The surface this nanobody covers on its target, a TF-B3 domain-containing protein from Acer (possibly just one domain of it), is a short helical stretch with neighboring loops and strand residues. It mixes exposed hydrophobic side chains, backbone groups available for hydrogen bonding, and several lysines.

Target sequence: MASIFTKPLSKTDVSHRLAIPSKKLNEITTLSLGKKVRIPVIDATGRQWSFLLSTRNKGKFLKPVISGKEWLEFVKKKQLRKGDYITLCRETNQNKEVRFRIGIKYTGISIVLFGATIRTS

Starting nanobody, 118 residues: EVQLQESGGGLVQAGGSLRLSCAASGSIVSENAMGWYRQAPGKQREVVAVIFPNGGTNYVDSVKGRFTISRDNAKNTVYLQMNSLKPEDTAVYYCNVIPDEDEELYEWGKGTLVTVSS

Computed backbone of the complex, before any changes:
């Protein structure tokens, strides 16, 4: 399993779409520029998400992003905030099948209430 | 400041070939995703080909199979081999980095004009 990238989340990443480092796009997909593809990504609980990866070849920029309802639902379910970190990893099995995994590192403050962890920041 | 200089354009008949070159004045080609952009009259500048730091490449559908991006990291130079040219490929061609969200493009070169006649 190899890390593709780790980044801190910006406000835009949590509210609209996750910016992907352009230098790393080819490690995720060989999709033609200006096209969209759904990529299956597995989280730490084993849940699979179907993220929409696209390049916005509008004007002078490529600007790869993960966007759509699945990304926003992931943010909501995981209670992600600006400043939290995500890591996207790639693994290749013995059959050369590629799978993606997403990890989270929270940087905010939390409390425990009735046995549940609640993020306060 | 890094300067970008495009060359190799010209007038060619449909079906013909051209090879473009882009020389960078600094050591930026190996470390960045490098792109060829084109701008037809009255249109926005668009990316048509990218070469990534790992050497992988990608293209828009309209040029896939006809254009090939390559590089020589030691010479800080990016190339675009254009085959089976069509009149719709007529444009000024530019090179630059493909920036991330928080990065800026380098100052554009003058570009190199490619004219494809029918």
């Amino acid at each position: 399993m190899a890390s593709i990238f780790t980044k801190p989340l910006s406000k835009t990443d949590v509210s609209h779409r996750l910016a992907i480092p352009s230098k790393k796009l080819n490690e995720i997909t060989t999709l033609s520029l200006g096209k969209k593809v759904r990529i299956p990504v597995i989280d730490a609980t084993g849940r699979q998400w179907s993220f929409l990866l696209s390049t916005r070849n509008k004007g002078k920029f490529l600007k790869p992003v993960i966007s759509g309802k699945e990304w926003l639902e992931f943010v909501k379910k995981k209670q992600l905030r600006k400043g939290d970190y995500i890591t996207l990893c790639r693994e290749t099995n013995q059959n050369k099948e590629v799978r993606f995994r997403i990890g989270i590192k929270y940087t905010g403050i939390s409390i425990v209430l009735f046995g549940a962890t609640i993020r306060t920041s | 400041e890094v300067q970008l200089q495009e060359s190799g354009g010209g007038l060619v008949q449909a079906g013909g070939s051209l090879r473009l070159s882009c020389a960078a004045s600094g050591s930026i080609v190996s470390e960045n995703a490098m792109g060829w952009y084109r701008q037809a009259p009255g249109k926005q500048r668009e990316v048509v080909a990218v070469i990534f730091p790992n050497g992988g490449t990608n293209y828009v559908d309209s040029v896939k199979g006809r254009f090939t991006i390559s590089r020589d990291n030691a010479k800080n130079t990016v190339y675009l081999q254009m085959n089976s040219l069509k009149p719709e490929d007529t444009a000024v061609y530019y090179c630059n980095v493909i920036p991330d969200e928080d990065e800026e493009l380098y100052e554009w070169g003058k570009g190199t004009l490619v004219t494809v006649s029918s």

Every structure and binding effect here is computed by a predictive model, and none is measured. Numbering runs sequentially along each chain, with no antibody scheme. Target residues are always labeled as such, and all others belong to the nanobody.

In the starting model, CDR2 lies against target K23, L25, N26 and L33, while CDR3 meets target A19, P21, S22, F61 and L62. The framework also takes part, including a salt bridge from D61 to target K35. Each mutant is built on the running best and compared with it.

N32I, in CDR1, is disfavored by the calculation. The asparagine only grazes target K23, yet with isoleucine the model cannot place the nanobody reliably. So faint a contact doesn't explain that, though a branched hydrophobic residue may disturb the loop or suit this polar edge poorly.

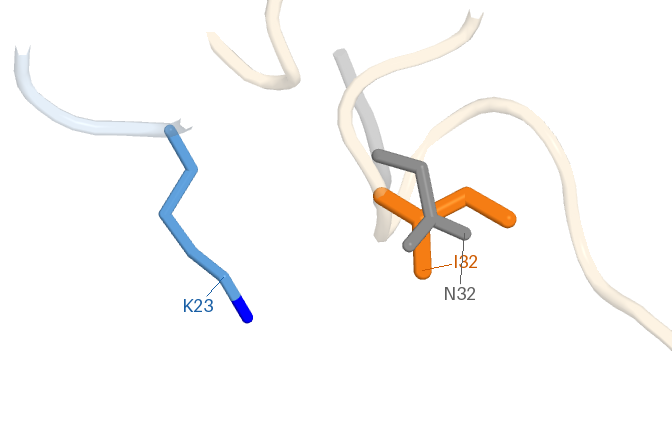
N32I beside target K23, with the old side chain in gray, the new one in orange and target residues in blue. Here and below, any dashes link polar atoms that lie close in one sampled model; the text follows the consensus of the predictions, so the two can differ.

T57L in CDR2 together with D100Q in CDR3 is strongly disfavored, and no dependable complex emerges. T57 hardly reaches target N26, whereas D100 rests on target P21 and hydrogen bonds to both the backbone and side chain of target S22. That makes D100Q the likelier cause, but the pair doesn't separate them.

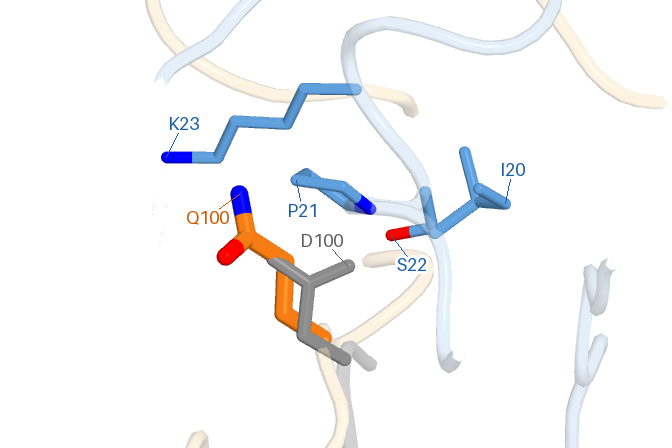
D100Q with target I20, P21, S22 and K23.

The calculation favors F52Y in CDR2 combined with E101P in CDR3. Tyrosine keeps the ring's contacts with target L25 and N26 and also reaches target K23. Proline still sits against target A19, but removes a negative charge that lay near target D13, and may stiffen the loop. Next door, D100 gains a salt bridge, a backbone hydrogen bond and packing with target K23, while L105 loses touch with target K60. Either mutation could be responsible, and both go into the running best.

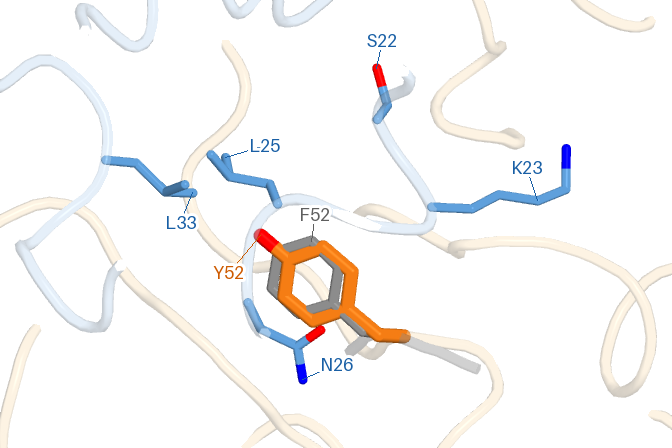
F52Y with target S22, K23, L25, N26 and L33.

Pairing D100S with E103N, both in CDR3, is heavily disfavored. In the running best, both acids form salt bridges with target K23, and D100 also accepts hydrogen bonds from the backbone of target S22 and K23. With two neutral replacements, the model finds no trustworthy binding mode. Losing the negative charge around that lysine is a plausible reason.

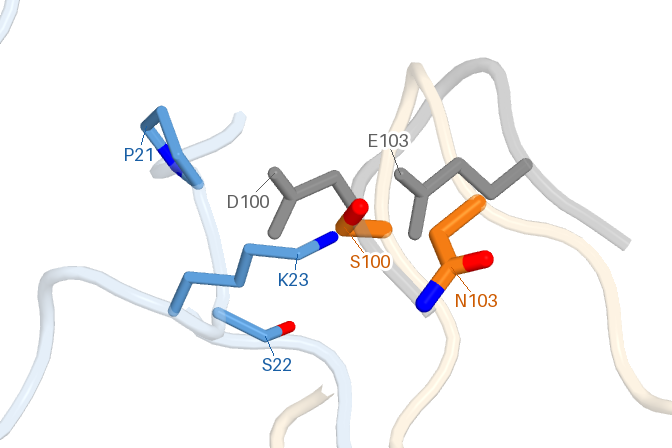
D100S and E103N, overlaid on the earlier design's pose, with target P21, S22 and K23.

G56Y, in CDR2, is disfavored by a wide margin. The tyrosine lies against target N26, which glycine scarcely touched, and the framework picks up contacts with target N57, K58 and L62. However, N54 loses its hydrogen bond to target N26, I98 leaves target L62, and L105 leaves target F61. The bulky ring seems to shift the whole nanobody, trading established contacts for less useful ones.

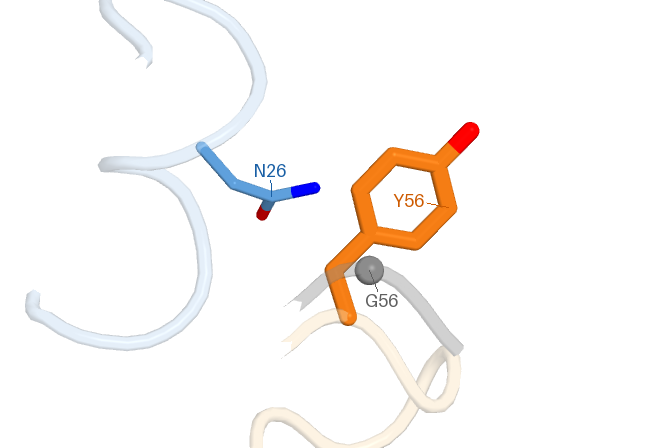
G56Y next to target N26.

Y59F, in CDR2, comes out favored and joins the running best. Both residues make the same main-chain hydrogen bond with target L33, and nothing else changes among the contacts. The only chemical difference is the missing hydroxyl, and the contacts don't reveal why removing it helps.

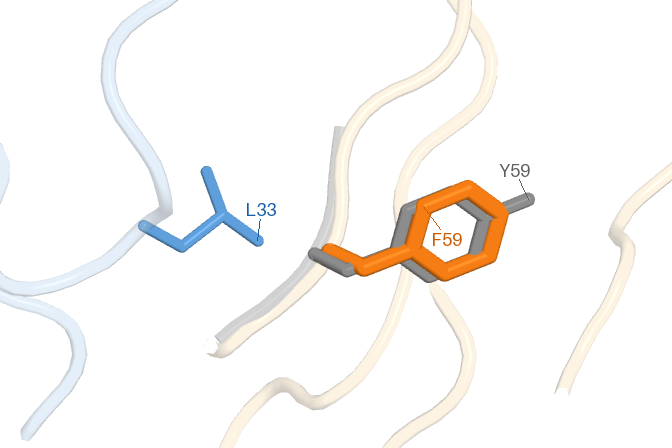
Y59F beside target L33.

With Y52N, the calculation strongly disfavors the mutant and no longer settles on a convincing complex. The tyrosine spans target K23, L25 and N26. A small polar amide presumably cannot replace the broad face that the ring lays over the helix.

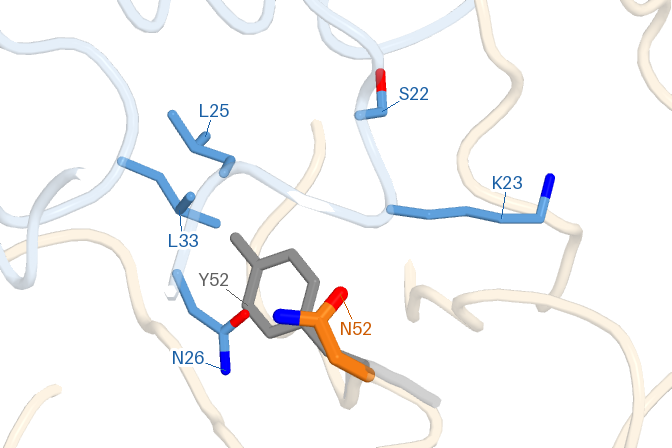
Y52N, overlaid on the earlier design's pose, with target S22, K23, L25, N26 and L33.

A33S in CDR1 plus P99H in CDR3 is also sharply disfavored. A33 touches target K23, while P99 lies against target F61 and hydrogen bonds through its backbone to target S22. The mutant has no reliable placement. Replacing proline could loosen the loop just ahead of D100, though the added hydroxyl at 33 may contribute too.

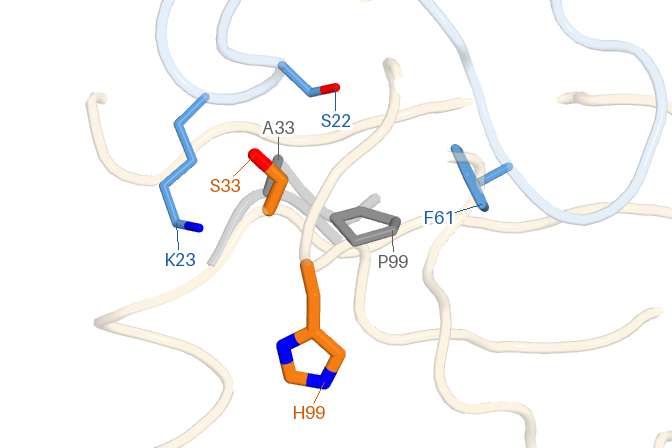
P99H and A33S, overlaid on the earlier design's pose, with target S22, K23 and F61.

The combination of N54H in CDR2 and L105Q in CDR3 is disfavored. Histidine gives up the hydrogen bond to target N26 and merely brushes target E27. Glutamine stays against target F61 and adds a hydrogen bond to the backbone of target K60, and P101 gains contact with target P21. These gains apparently fail to offset the lost bond at 54, the more polar residue beside the target's phenylalanine, or both.

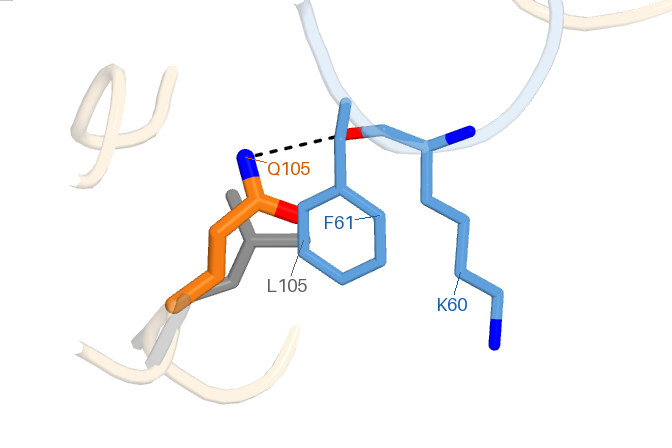
L105Q with target K60 and F61.

Reverting position 59 with F59Y while introducing D100E is disfavored by the calculation. The main-chain bond to target L33 survives. Glutamate keeps the hydrogen bonds to the backbone of target S22 and K23, but both its own salt bridge to that lysine and the one from E103 disappear. P101 also loses contact with target I20, while the backbone of E31 gains a bond to target K23. The extra methylene may spoil the arrangement of charges, although the reversion could account for some or all of the drop.

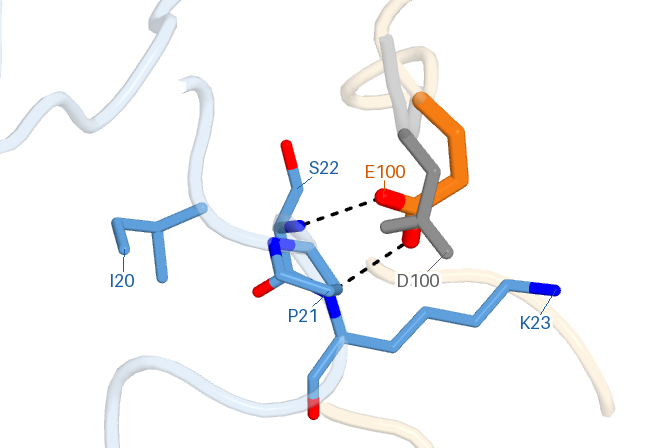
D100E with target I20, P21, S22 and K23.

F59Y with D100Q is strongly disfavored. The contacts change much as they do with glutamate: the backbone hydrogen bonds remain, E31 gains its bond, and both salt bridges and the contact with target I20 go. This mutant differs from the previous one only at position 100, so its larger drop suggests that negative charge matters there even without a direct salt bridge. That fits the site, since the start of a helix exposes backbone NH groups that suit a carboxylate.

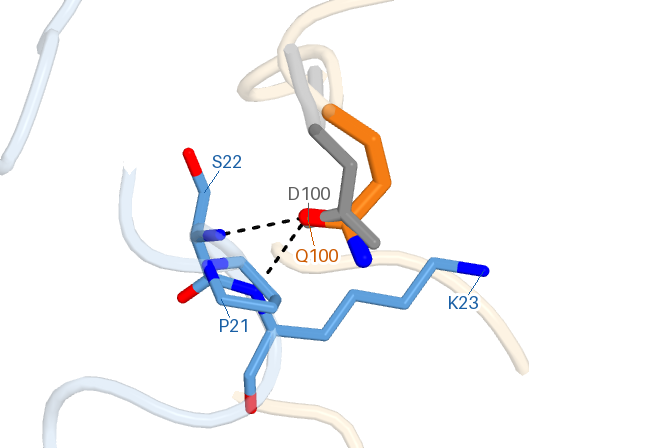
D100Q with target P21, S22 and K23.

N58S, in CDR2, is favored and carries forward into the running best. Serine preserves both the hydrogen bond to the backbone of target L31 and the contact with target L33. Elsewhere, V47 now packs against target F61, N54 against target N26 and I98 against target S22, while Y52 loses its contact with target K23. The shorter side chain may let the surfaces settle closer while doing the same job.

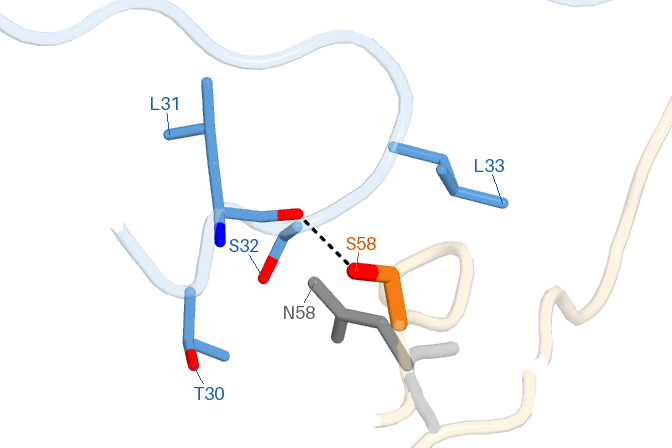
N58S with target T30, L31, S32 and L33.

The calculation heavily disfavors Y52L. Tyrosine covers target L25 and N26, and with leucine the docking becomes uncertain. Since asparagine fares similarly, hydrophobicity alone seems insufficient, and the size and flatness of an aromatic ring probably matter.

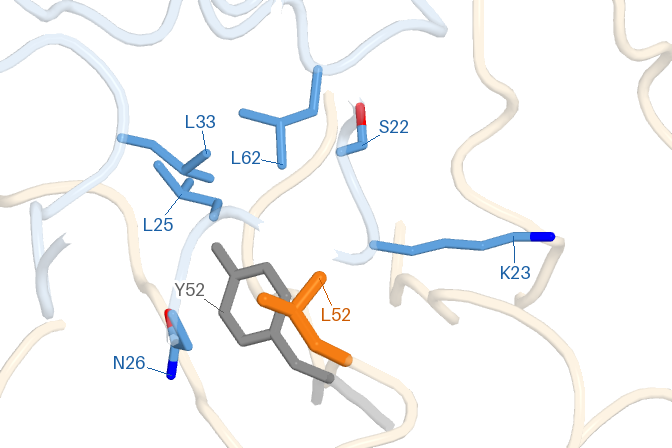
Y52L with target S22, K23, L25, N26, L33 and L62.

Y52T together with S58T is likewise strongly disfavored, leaving no credible complex. Threonine at 52 removes the ring from target L25 and N26. At 58 it keeps a hydroxyl but adds a methyl near target L31 and L33. The other substitutions at 52 suggest that losing the ring is enough, so this says little about threonine at 58.

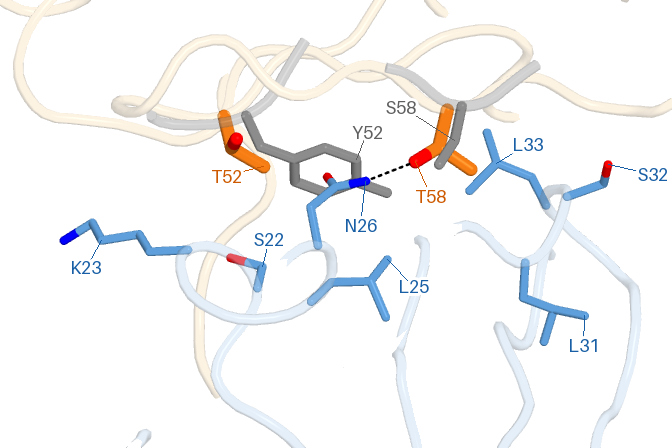
Y52T and S58T with target S22, K23, L25, N26, L31, S32 and L33.

E31D in CDR1 with S58G in CDR2 comes out disfavored. Either acid at 31 makes only marginal contact with target K23. Glycine loses the hydrogen bond to target L31 and nearly all contact with target L33, while V47 comes off target L33 and N54 no longer packs against target N26. The changes point toward S58G, suggesting that this position should be small but still able to hydrogen bond.

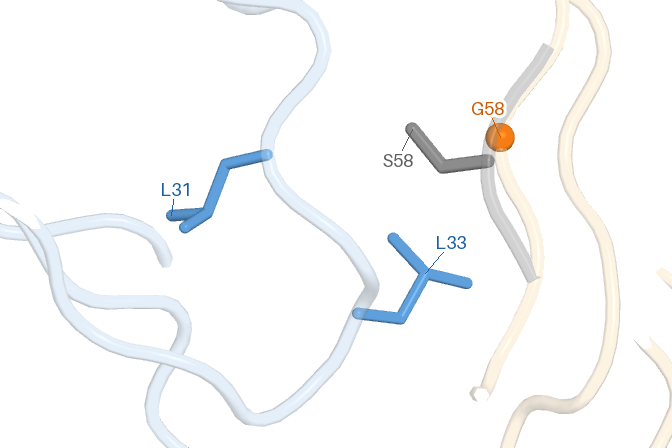
S58G with target L31 and L33.

P99F, in CDR3, is disfavored by a large margin. Proline supplies a backbone hydrogen bond to target S22 and rests on target F61, and with phenylalanine the model loses confidence in the placement. As with histidine, a large ring may crowd the site while giving up proline's constraint on the loop.

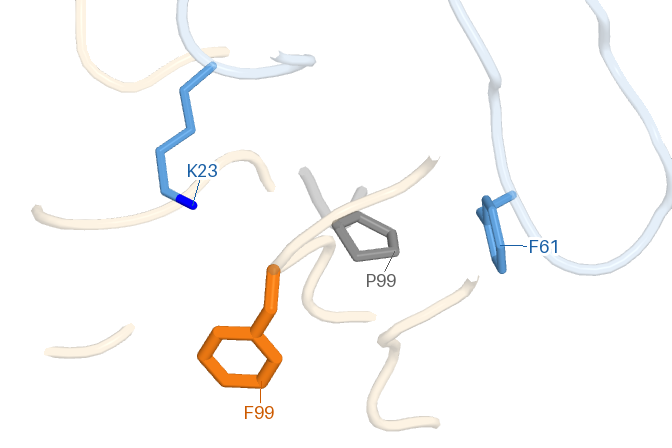
P99F, overlaid on the earlier design's pose, with target K23 and F61.

The overall best carries F52Y, N58S, Y59F and E101P. The calculation strongly favors it over the start and models its interface with confidence.

Final sequence: EVQLQESGGGLVQAGGSLRLSCAASGSIVSENAMGWYRQAPGKQREVVAVIYPNGGTSFVDSVKGRFTISRDNAKNTVYLQMNSLKPEDTAVYYCNVIPDPDEELYEWGKGTLVTVSS

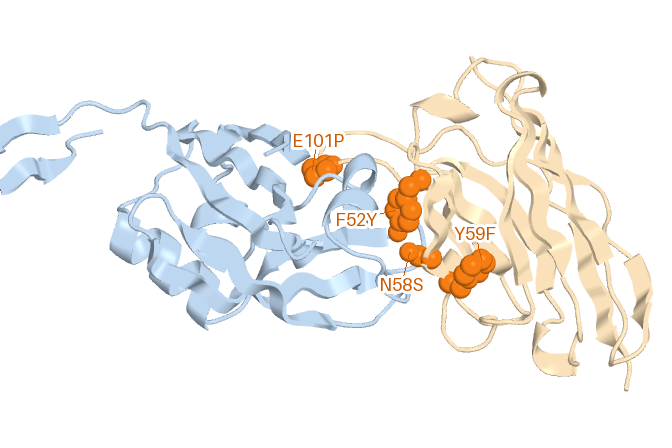
The whole final complex, with the target in pale blue, the nanobody in pale orange and side chains that differ from the start as orange spheres.

For this target, the predictions favor a binder that holds the helix from both CDR2 and CDR3. In CDR2, that means an aromatic ring at 52 over target L25 and N26, asparagine at 54 bonding to target N26, and a small hydrogen-bonding serine at 58 for the backbone of target L31. Phenylalanine is preferred to tyrosine at 59, whose backbone pairs with target L33, and valines 47, 50 and 60 surround that leucine.

In CDR3, they favor aspartate at 100 against the backbone of target S22 and K23, sharing that lysine with E103. Proline belongs at 99, and proline at 101 is favored in combination with Y52. I98 and L105 provide hydrophobic cover for target L62 and F61.

The changes to avoid, by these predictions, are removing the ring at 52, neutralizing the acids near target K23, putting large rings at 56 or 99, and placing isoleucine at 32. Lengthening D100 and stripping position 58 to glycine also look unfavorable, though each appears only alongside another mutation.